Minibinder variants against a Selenomonas CarD family regulator

The target is a CarD family transcriptional regulator from Selenomonas.

Target sequence: MQVGDRVFYPMHGAGVISGVESCEVLGENKDYFVLKMPMGNLKVMIPQDNVENLGLREIISRDQVEDIRTVLKDKPERVLGSWNKRFHAILERMKKGDILDVAAVMRNLSLQDRHRKISSGERRLMDLARQMLVSELVYACDKTPAEVEQWIDDQLERKSA

Starting binder sequence: MEELTASELYKIGREQAKKEGIDIKNKPFELSVKVEDPNGKVKELYFSFDANGELVHVLIKEA

Predicted complex (target, then binder):
């Protein structure tokens, strides 16, 4: 990874490596990536030697966008178990940083919310999943956030029975 | 410069941990602090430190 790379940070979204800075930490010089993530008005400093452990990855290719469309159009999944088990399963799925899992989580919660109000905790996860998905598609498709939001909503459209 | 450097951010985090009485080489910890950058803008800093007192990441959010 290098300055200028478009990257995804699981749970925080997509951004660009804007620079590298050196800092003395406990008597040793350490290099940090500077990430700029415009979707959250967020700047992140990450030690270069920790990027793999944090799950930092490159932005998906355009070819993978069609896989996202397929996930968003598919039937929602039913997750079994108590509320606590379901909540933790959602969180763990999102932490993996696989964009198809993020899309599936966002789809499931969005469609569930249309039928029955989801919990405040689930709403925070739905909003986070949407933010992560939007931020990656902005970079993968070179579109505005508004264009991506509309595209997502179009894929979530369901016909009345 | 208009933005806080990595060294300035690390120093802020270490000073805040000291103020809170946190033993930096004991266990992982997180803390947050509001600061004013050189331009007078308020930023929220979210620090995550590991058990060795090394920085996992810093999130810098405009307040």
């Amino acid at each position: 990874m290098q300055v200028g790379d478009r990257v995804f940070y699981p749970m925080h979204g997509a951004g660009v490596i804007s620079g590298v800075e050196s800092c003395e930490v406990l008597g040793e010089n350490k290099d940090y990536f500077v990430l700029k993530m415009p979707m959250g008005n967020l700047k992140v400093m990450i030690p270069q030697d920790n990027v793999e452990n944090l799950g930092l990855r490159e932005i998906i290719s355009r070819d993978q966008v069609e896989d996202i469309r397929t996930v968003l159009k598919d039937k929602p999944e039913r997750v079994l178990g108590s509320w606590n088990k379901r909540f933790h399963a959602i969180l763990e799925r999102m932490k993996k940083g696989d964009i198809l899992d993020v899309a599936a989580v966002m789809r499931n919660l969005s469609l569930q919310d249309r039928h029955r109000k989801i919990s405040s905790g689930e709403r925070r996860l739905m909003d986070l999943a949407r933010q992560m998905l939007v931020s990656e598609l902005v970079y993968a498709c070179d579109k505005t956030p508004a264009e991506v939001e509309q595209w997502i909503d179009d894929q979530l459209e369901r016909k009345s029975a | 410069m208009e933005e806080l450097t990595a060294s300035e951010l690390y120093k802020i985090g270490r000073e805040q941990a000291k103020k809170e009485g946190i033993d930096i080489k004991n266990k992982p910890f997180e803390l947050s602090v509001k600061v004013e950058d050189p331009n007078g803008k308020v930023k929220e800093l979210y620090f995550s430190f590991d058990a060795n007192g090394e920085l996992v990441h810093v999130l810098i959010k405009e307040a």

All structures and binding effects described here are computed predictions that await experimental testing.

1. Together, Y10M, E54Y, H57I and E62Y are predicted to reduce binding sharply relative to the starting design. In binder helix 1, Met10 keeps the packing that Tyr10 had on target Val25 but loses Cys23. Loop residue Tyr54 trades a salt bridge with target Lys30 for wider packing and a hydrogen bond to Glu28. In binder strand 3, Ile57 gives up a hydrogen bond to target Tyr9 and rests on target Leu54, while Tyr62 pairs its backbone with target Asn41. The lost polar interactions may outweigh the gains, but no single swap can be blamed.

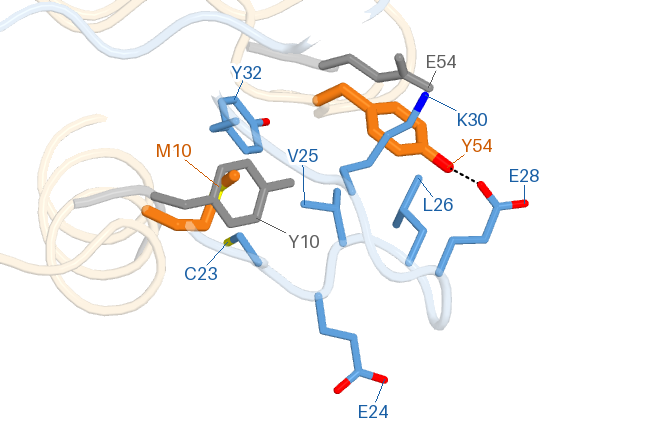
E54Y and Y10M near target Cys23, Val25, Glu28 and Lys30, with old side chains gray, new ones orange and target residues blue. Here and below, any dashes link polar atoms that lie close in one sampled model; a bond that most other predictions lack is treated as absent in the text.

2. For the binder carrying L55F, predicted association is disfavored relative to the starting design. This binder loop position packs on target Tyr32 as either leucine or phenylalanine. Binder Ala6 now also touches Tyr32, while binder Tyr10 loses target Cys23, suggesting that the larger ring disturbs the fit of the neighboring helix.

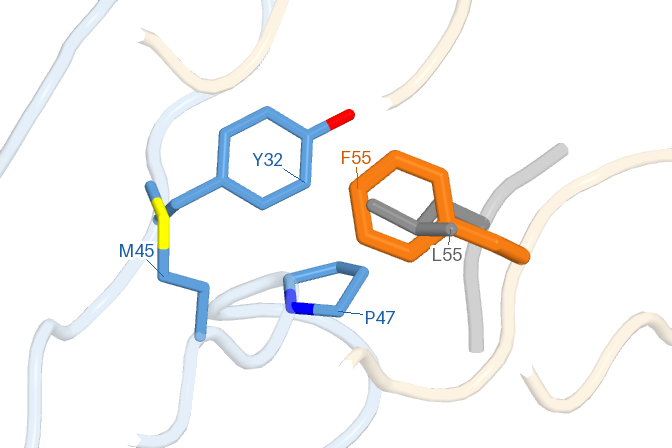
L55F with target Tyr32, Met45 and Pro47.

3. With E3R, the binder is expected to grip the target less well. Glu3, in the binder's N-terminal loop, forms a salt bridge with target Lys43, whereas Arg3 finds no lasting partner. The reversal probably replaces an attraction with an unfavorable meeting of positive charges.

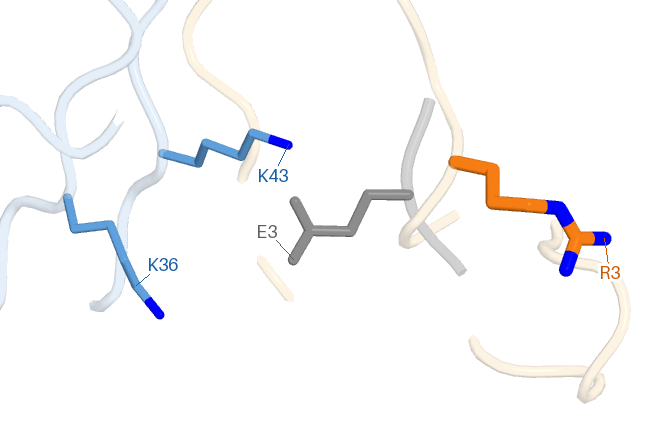
E3R with target Lys36 and Lys43.

4. The combination of L55I, V56I, L59F and I60F is a large predicted loss for binding. The original residues run from a binder loop into strand 3 and contact target Tyr32, Leu54, His12, Val44 and Lys43, with Ile60 pairing backbone to backbone with Lys43. The mutant has no reliably modelled placement on the target. Added bulk may crowd the paired strands, although the cause is unresolved.

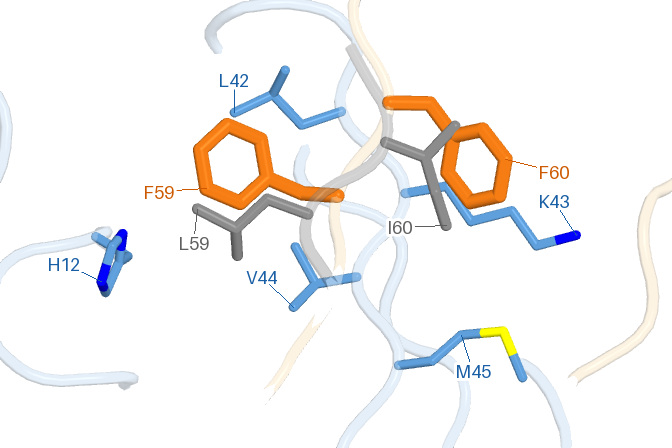
L59F and I60F with target His12, Lys43 and Val44.

5. On its own, H57I lowers predicted binding, and the starting design remains the best design so far. His57 in binder strand 3 hydrogen-bonds to target Tyr9. Ile57 instead packs on Tyr9, Val44 and Ile46, and binder Leu59 gains target Leu42. The extra nonpolar contact apparently fails to repay the hydrogen bond, perhaps because the tyrosine hydroxyl is left without a partner.

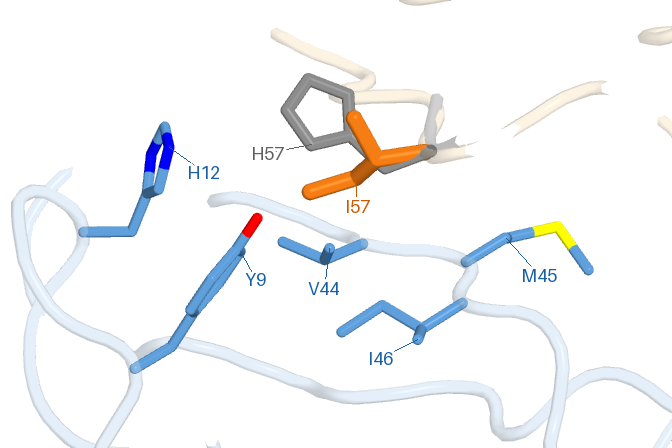
H57I with target Tyr9, Val44 and Ile46.

6. With M1Q and L55I, modelled association is favored over the starting design, and this mutant becomes the best design so far. The binder's first residue makes no persistent target contact in either form, and Ile55 packs on target Tyr32 as Leu55 did. A compact, branched side chain may sit better there, but the contacts do not explain the gain or separate the swaps.

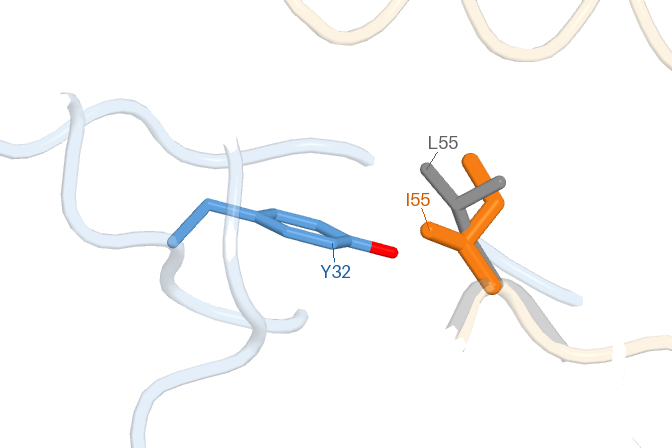
L55I with target Tyr32.

7. Carrying R14E and I55F, the binder is predicted to hold the target far more weakly. Arg14 in binder helix 1 only grazes target Leu26, and Glu14 loses even that. Phe55 still meets target Tyr32, and binder Val58 gains packing on target Met45. The result agrees with the phenylalanine in mutant 2, though the charge reversal may also contribute.

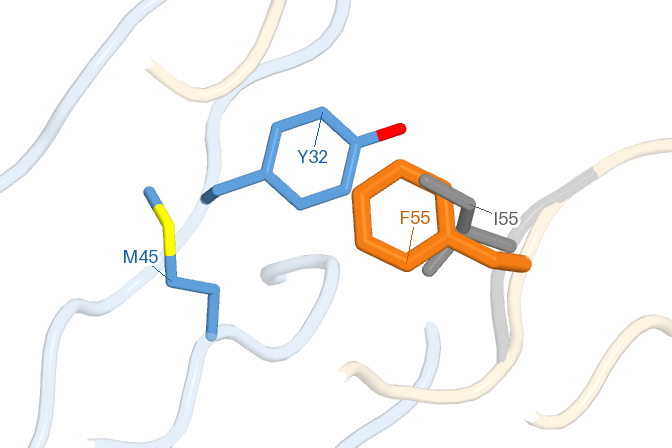
I55F with target Tyr32 and Met45.

8. E54V is a computed loss for binding. In the best design so far, binder loop residue Glu54 forms a salt bridge with target Lys30, whereas Val54 merely packs against that lysine. Valine offers neither charge nor side-chain hydrogen bonding, so it seems poorly suited to this partly polar patch.

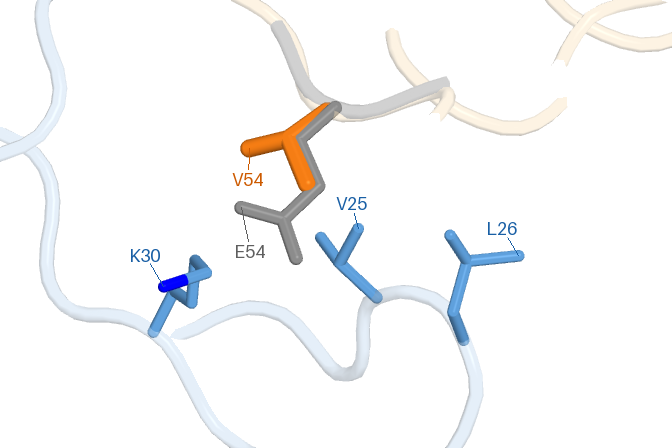
E54V with target Val25, Leu26 and Lys30.

9. The joint effect of A6K and A63T is a steep drop in predicted binding. Ala6 in binder helix 1 makes a backbone hydrogen bond to target Glu21 and packs on Glu21 and Met45, while the binder's terminal Ala63 has no regular contact. The mutant cannot be placed with confidence. A long, charged lysine in a closely packed site is the likelier cause, but it is not tested alone.

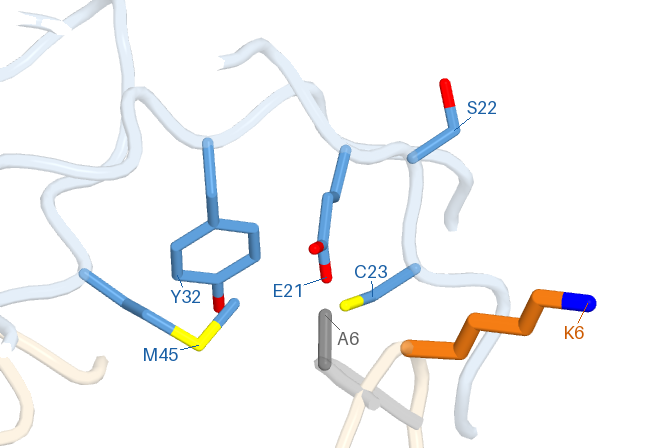
A6K with target Glu21, Cys23, Tyr32 and Met45.

10. For the binder carrying E54Q, predicted association is favored over the best design so far, and the swap is kept. Binder Gln54 gives up the salt bridge with target Lys30, but hydrogen-bonds to the backbone of target Val25 and packs on Val25 and Glu28. Elsewhere, binder Lys25 gains target Leu26, and binder Val58 gains target Met45 as binder Leu9 loses it. Unlike valine, the amide can hydrogen-bond, and unlike glutamate, it brings no negative charge near Glu28, which may explain its advantage.

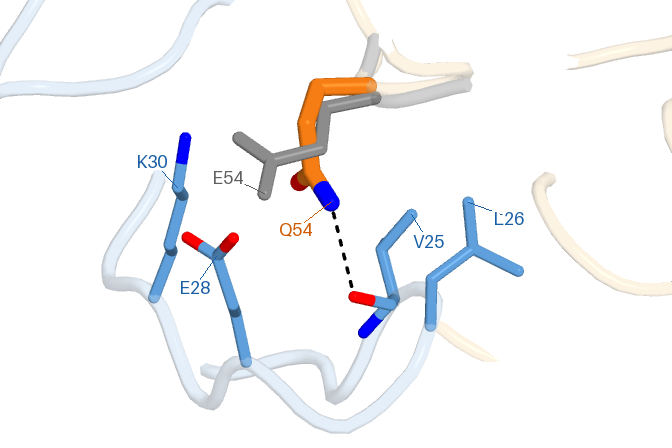
E54Q with target Val25, Glu28 and Lys30.

11. With L9M and Y10F in helix 1, the binder is expected to grip the target much worse. Met9 packs on target Met45, which binder Leu9 only brushed, but Phe10 moves from target Cys23 and Val25 to Tyr32. Binder Gln54 loses its hold on Val25 and binder Lys25 loses target Leu26, although binder Val56 gains a backbone hydrogen bond to target Asn50. The pair appears to loosen the interface around target Val25.

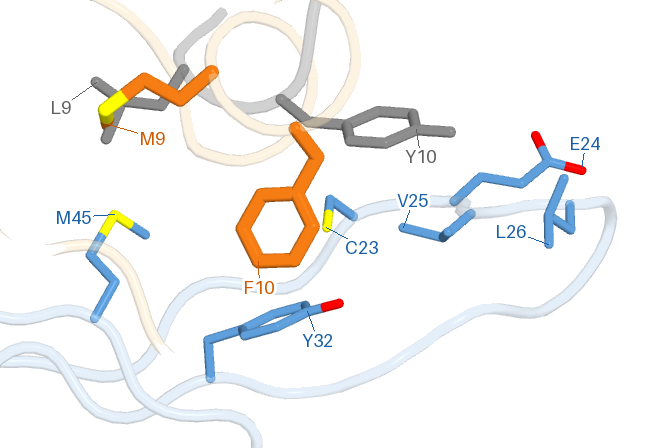
Y10F and L9M with target Cys23, Val25, Tyr32 and Met45.

12. The set E2S, A6I, K61R and E62P is a predicted gain for binding, and all four swaps are carried forward. In binder helix 1, Ile6 keeps alanine's contacts with target Glu21, Cys23 and Met45 and also reaches Tyr32. In strand 3, Pro62 packs on target Asn41, which Glu62 was scarcely touching. Binder Arg61 stays peripheral, Ser2 makes no stable contact, and packing on Met45 shifts from binder Val58 to Leu9. Fuller nonpolar packing at positions 6 and 62 is a plausible explanation, though neither swap is isolated.

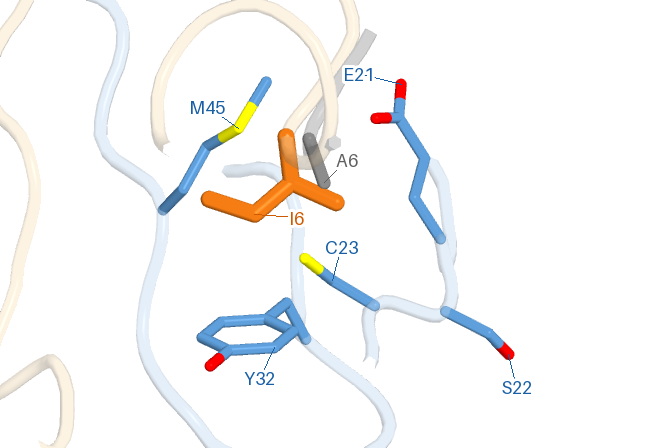
A6I with target Glu21, Cys23, Tyr32 and Met45.

13. T5N leaves predicted binding essentially as it was and is not kept. Threonine and asparagine at this binder loop position both just skim target Glu21 and Met45. Exchanging small polar residues at the rim probably changes little.

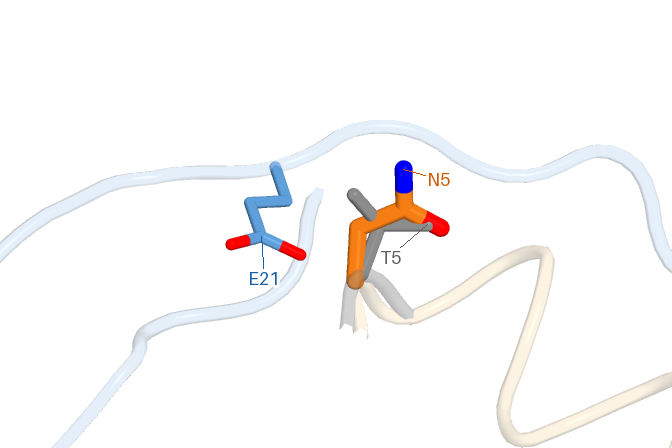
T5N with target Glu21.

14. For the binder carrying E3V, I6F, Q54D and I55F, computed association is strongly disfavored relative to the best design so far. No dependable bound arrangement emerges. Val3 cannot form the salt bridge with target Lys43, Asp54 restores a negative charge where glutamine touched target Glu28, and both phenylalanines replace isoleucines that packed on target Tyr32. Any of these could contribute.

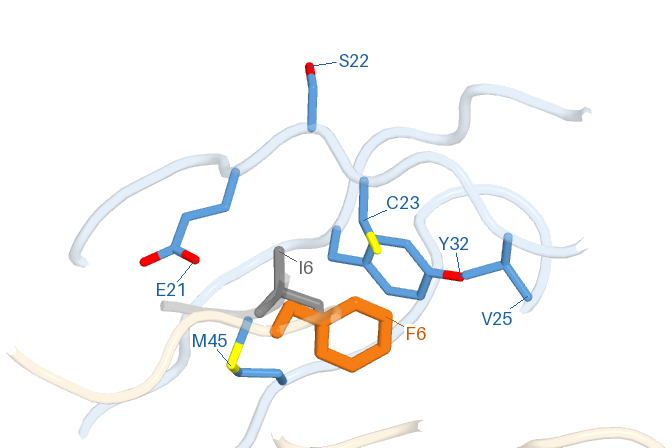
I6F with target Glu21, Cys23, Tyr32 and Met45.

15. With Y10L and L59W, the binder's modelled grip is far weaker. In strand 3, Trp59 extends leucine's contacts with target His12 and Val44 to Tyr9, Met37 and Leu42. In helix 1, however, Leu10 only grazes target Cys23 and Val25, where tyrosine packed. Binder Gln54 also lets go of Val25, and binder Ile24 of target Leu26. A broader footprint at one site apparently does not offset loosening at another.

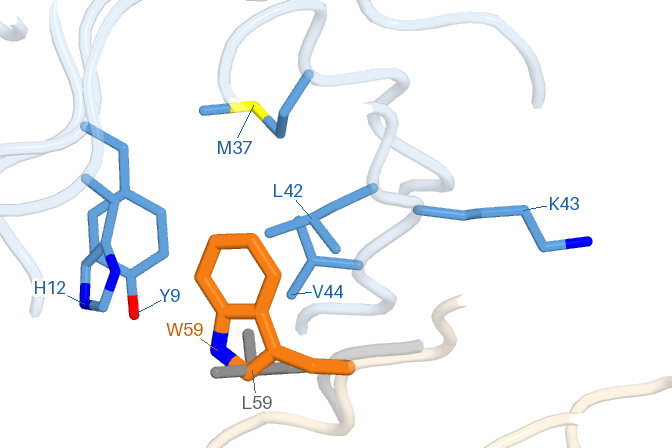
L59W with target Tyr9, His12, Met37, Leu42 and Val44.

16. S7R with V56L is roughly binding-neutral in the prediction, and neither swap is kept. Position 7 in binder helix 1 stays marginal beside target Cys23. In strand 3, Leu56 exchanges packing on target Leu54 for a backbone hydrogen bond to Asn50. Binder Tyr10 leaves Cys23 for a hydrogen bond with target Tyr32, and binder Gln54 switches its hydrogen bond from target Val25 to Lys30. These trades seem to cancel.

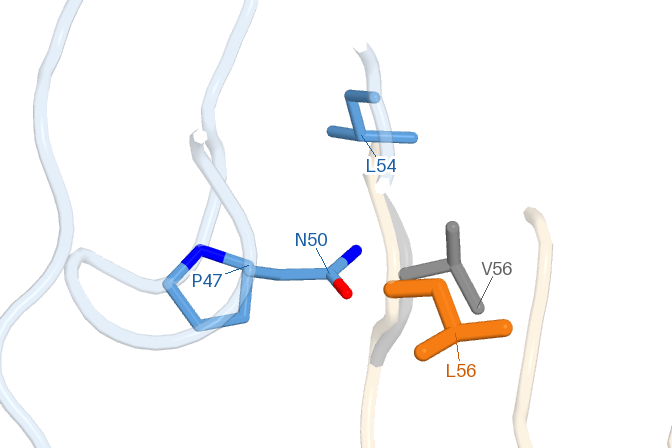
V56L with target Pro47, Asn50 and Leu54.

17. Taken together, Y10I, N52P, L59I and I60L reduce predicted binding substantially. In binder helix 1, Ile10 trades target Val25 for Tyr32, and loop residue Pro52 loses a faint contact with target Leu26. In strand 3, Ile59 trades target His12 for Leu42, while Leu60 keeps its backbone bond to target Lys43 but not the packing. Binder Ile24 and Lys25 both lose Leu26. Despite some new contacts, weaker coverage of target Val25 and Leu26 may again matter, though the swaps cannot be separated.

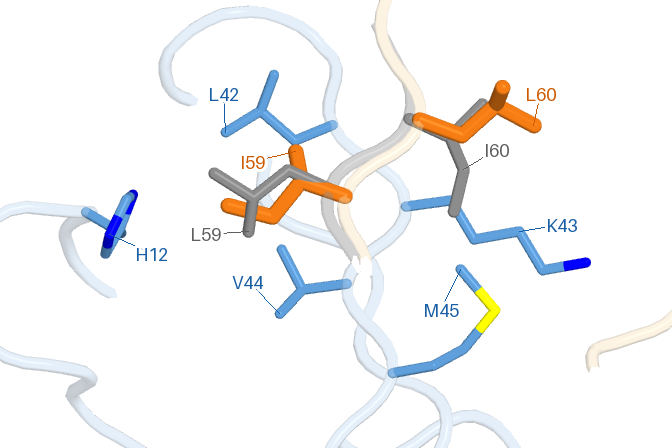
L59I and I60L with target His12, Leu42, Lys43 and Val44.

The best design overall is mutant 12, which carries M1Q, E2S, A6I, E54Q, L55I, K61R and E62P. Its interface is confidently modelled, and its predicted binding is far better than that of the starting design.

Final binder sequence: QSELTISELYKIGREQAKKEGIDIKNKPFELSVKVEDPNGKVKELYFSFDANGQIVHVLIRPA

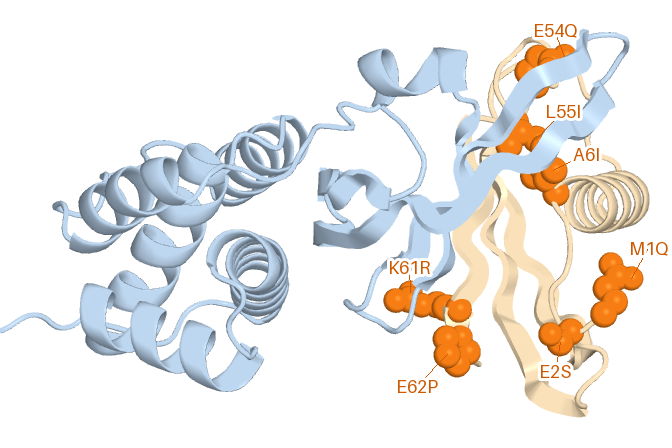
The whole final complex, with the target pale blue, the binder pale orange and side chains that differ from the start as orange spheres.

The predictions favor a binder whose strand 3 pairs with the target backbone, Val58 with Met45 and Ile60 with Lys43, while binder Leu59 packs on target His12 and Val44. They favor an acidic residue at binder position 3 for target Lys43, a hydrogen-bonding histidine at 57 for target Tyr9, and a neutral amide at 54 beside target Val25 and Glu28. The best design covers target Tyr32 with medium-sized aliphatic side chains, Ile6 and Ile55, and target Cys23 and Val25 with Tyr10.

The predictions argue against arginine at binder position 3, phenylalanine at 55, and purely nonpolar residues at 54 or 57. Every mutant that replaces Tyr10 or Leu59, or puts lysine or phenylalanine at position 6, also fares much worse, although always alongside other swaps.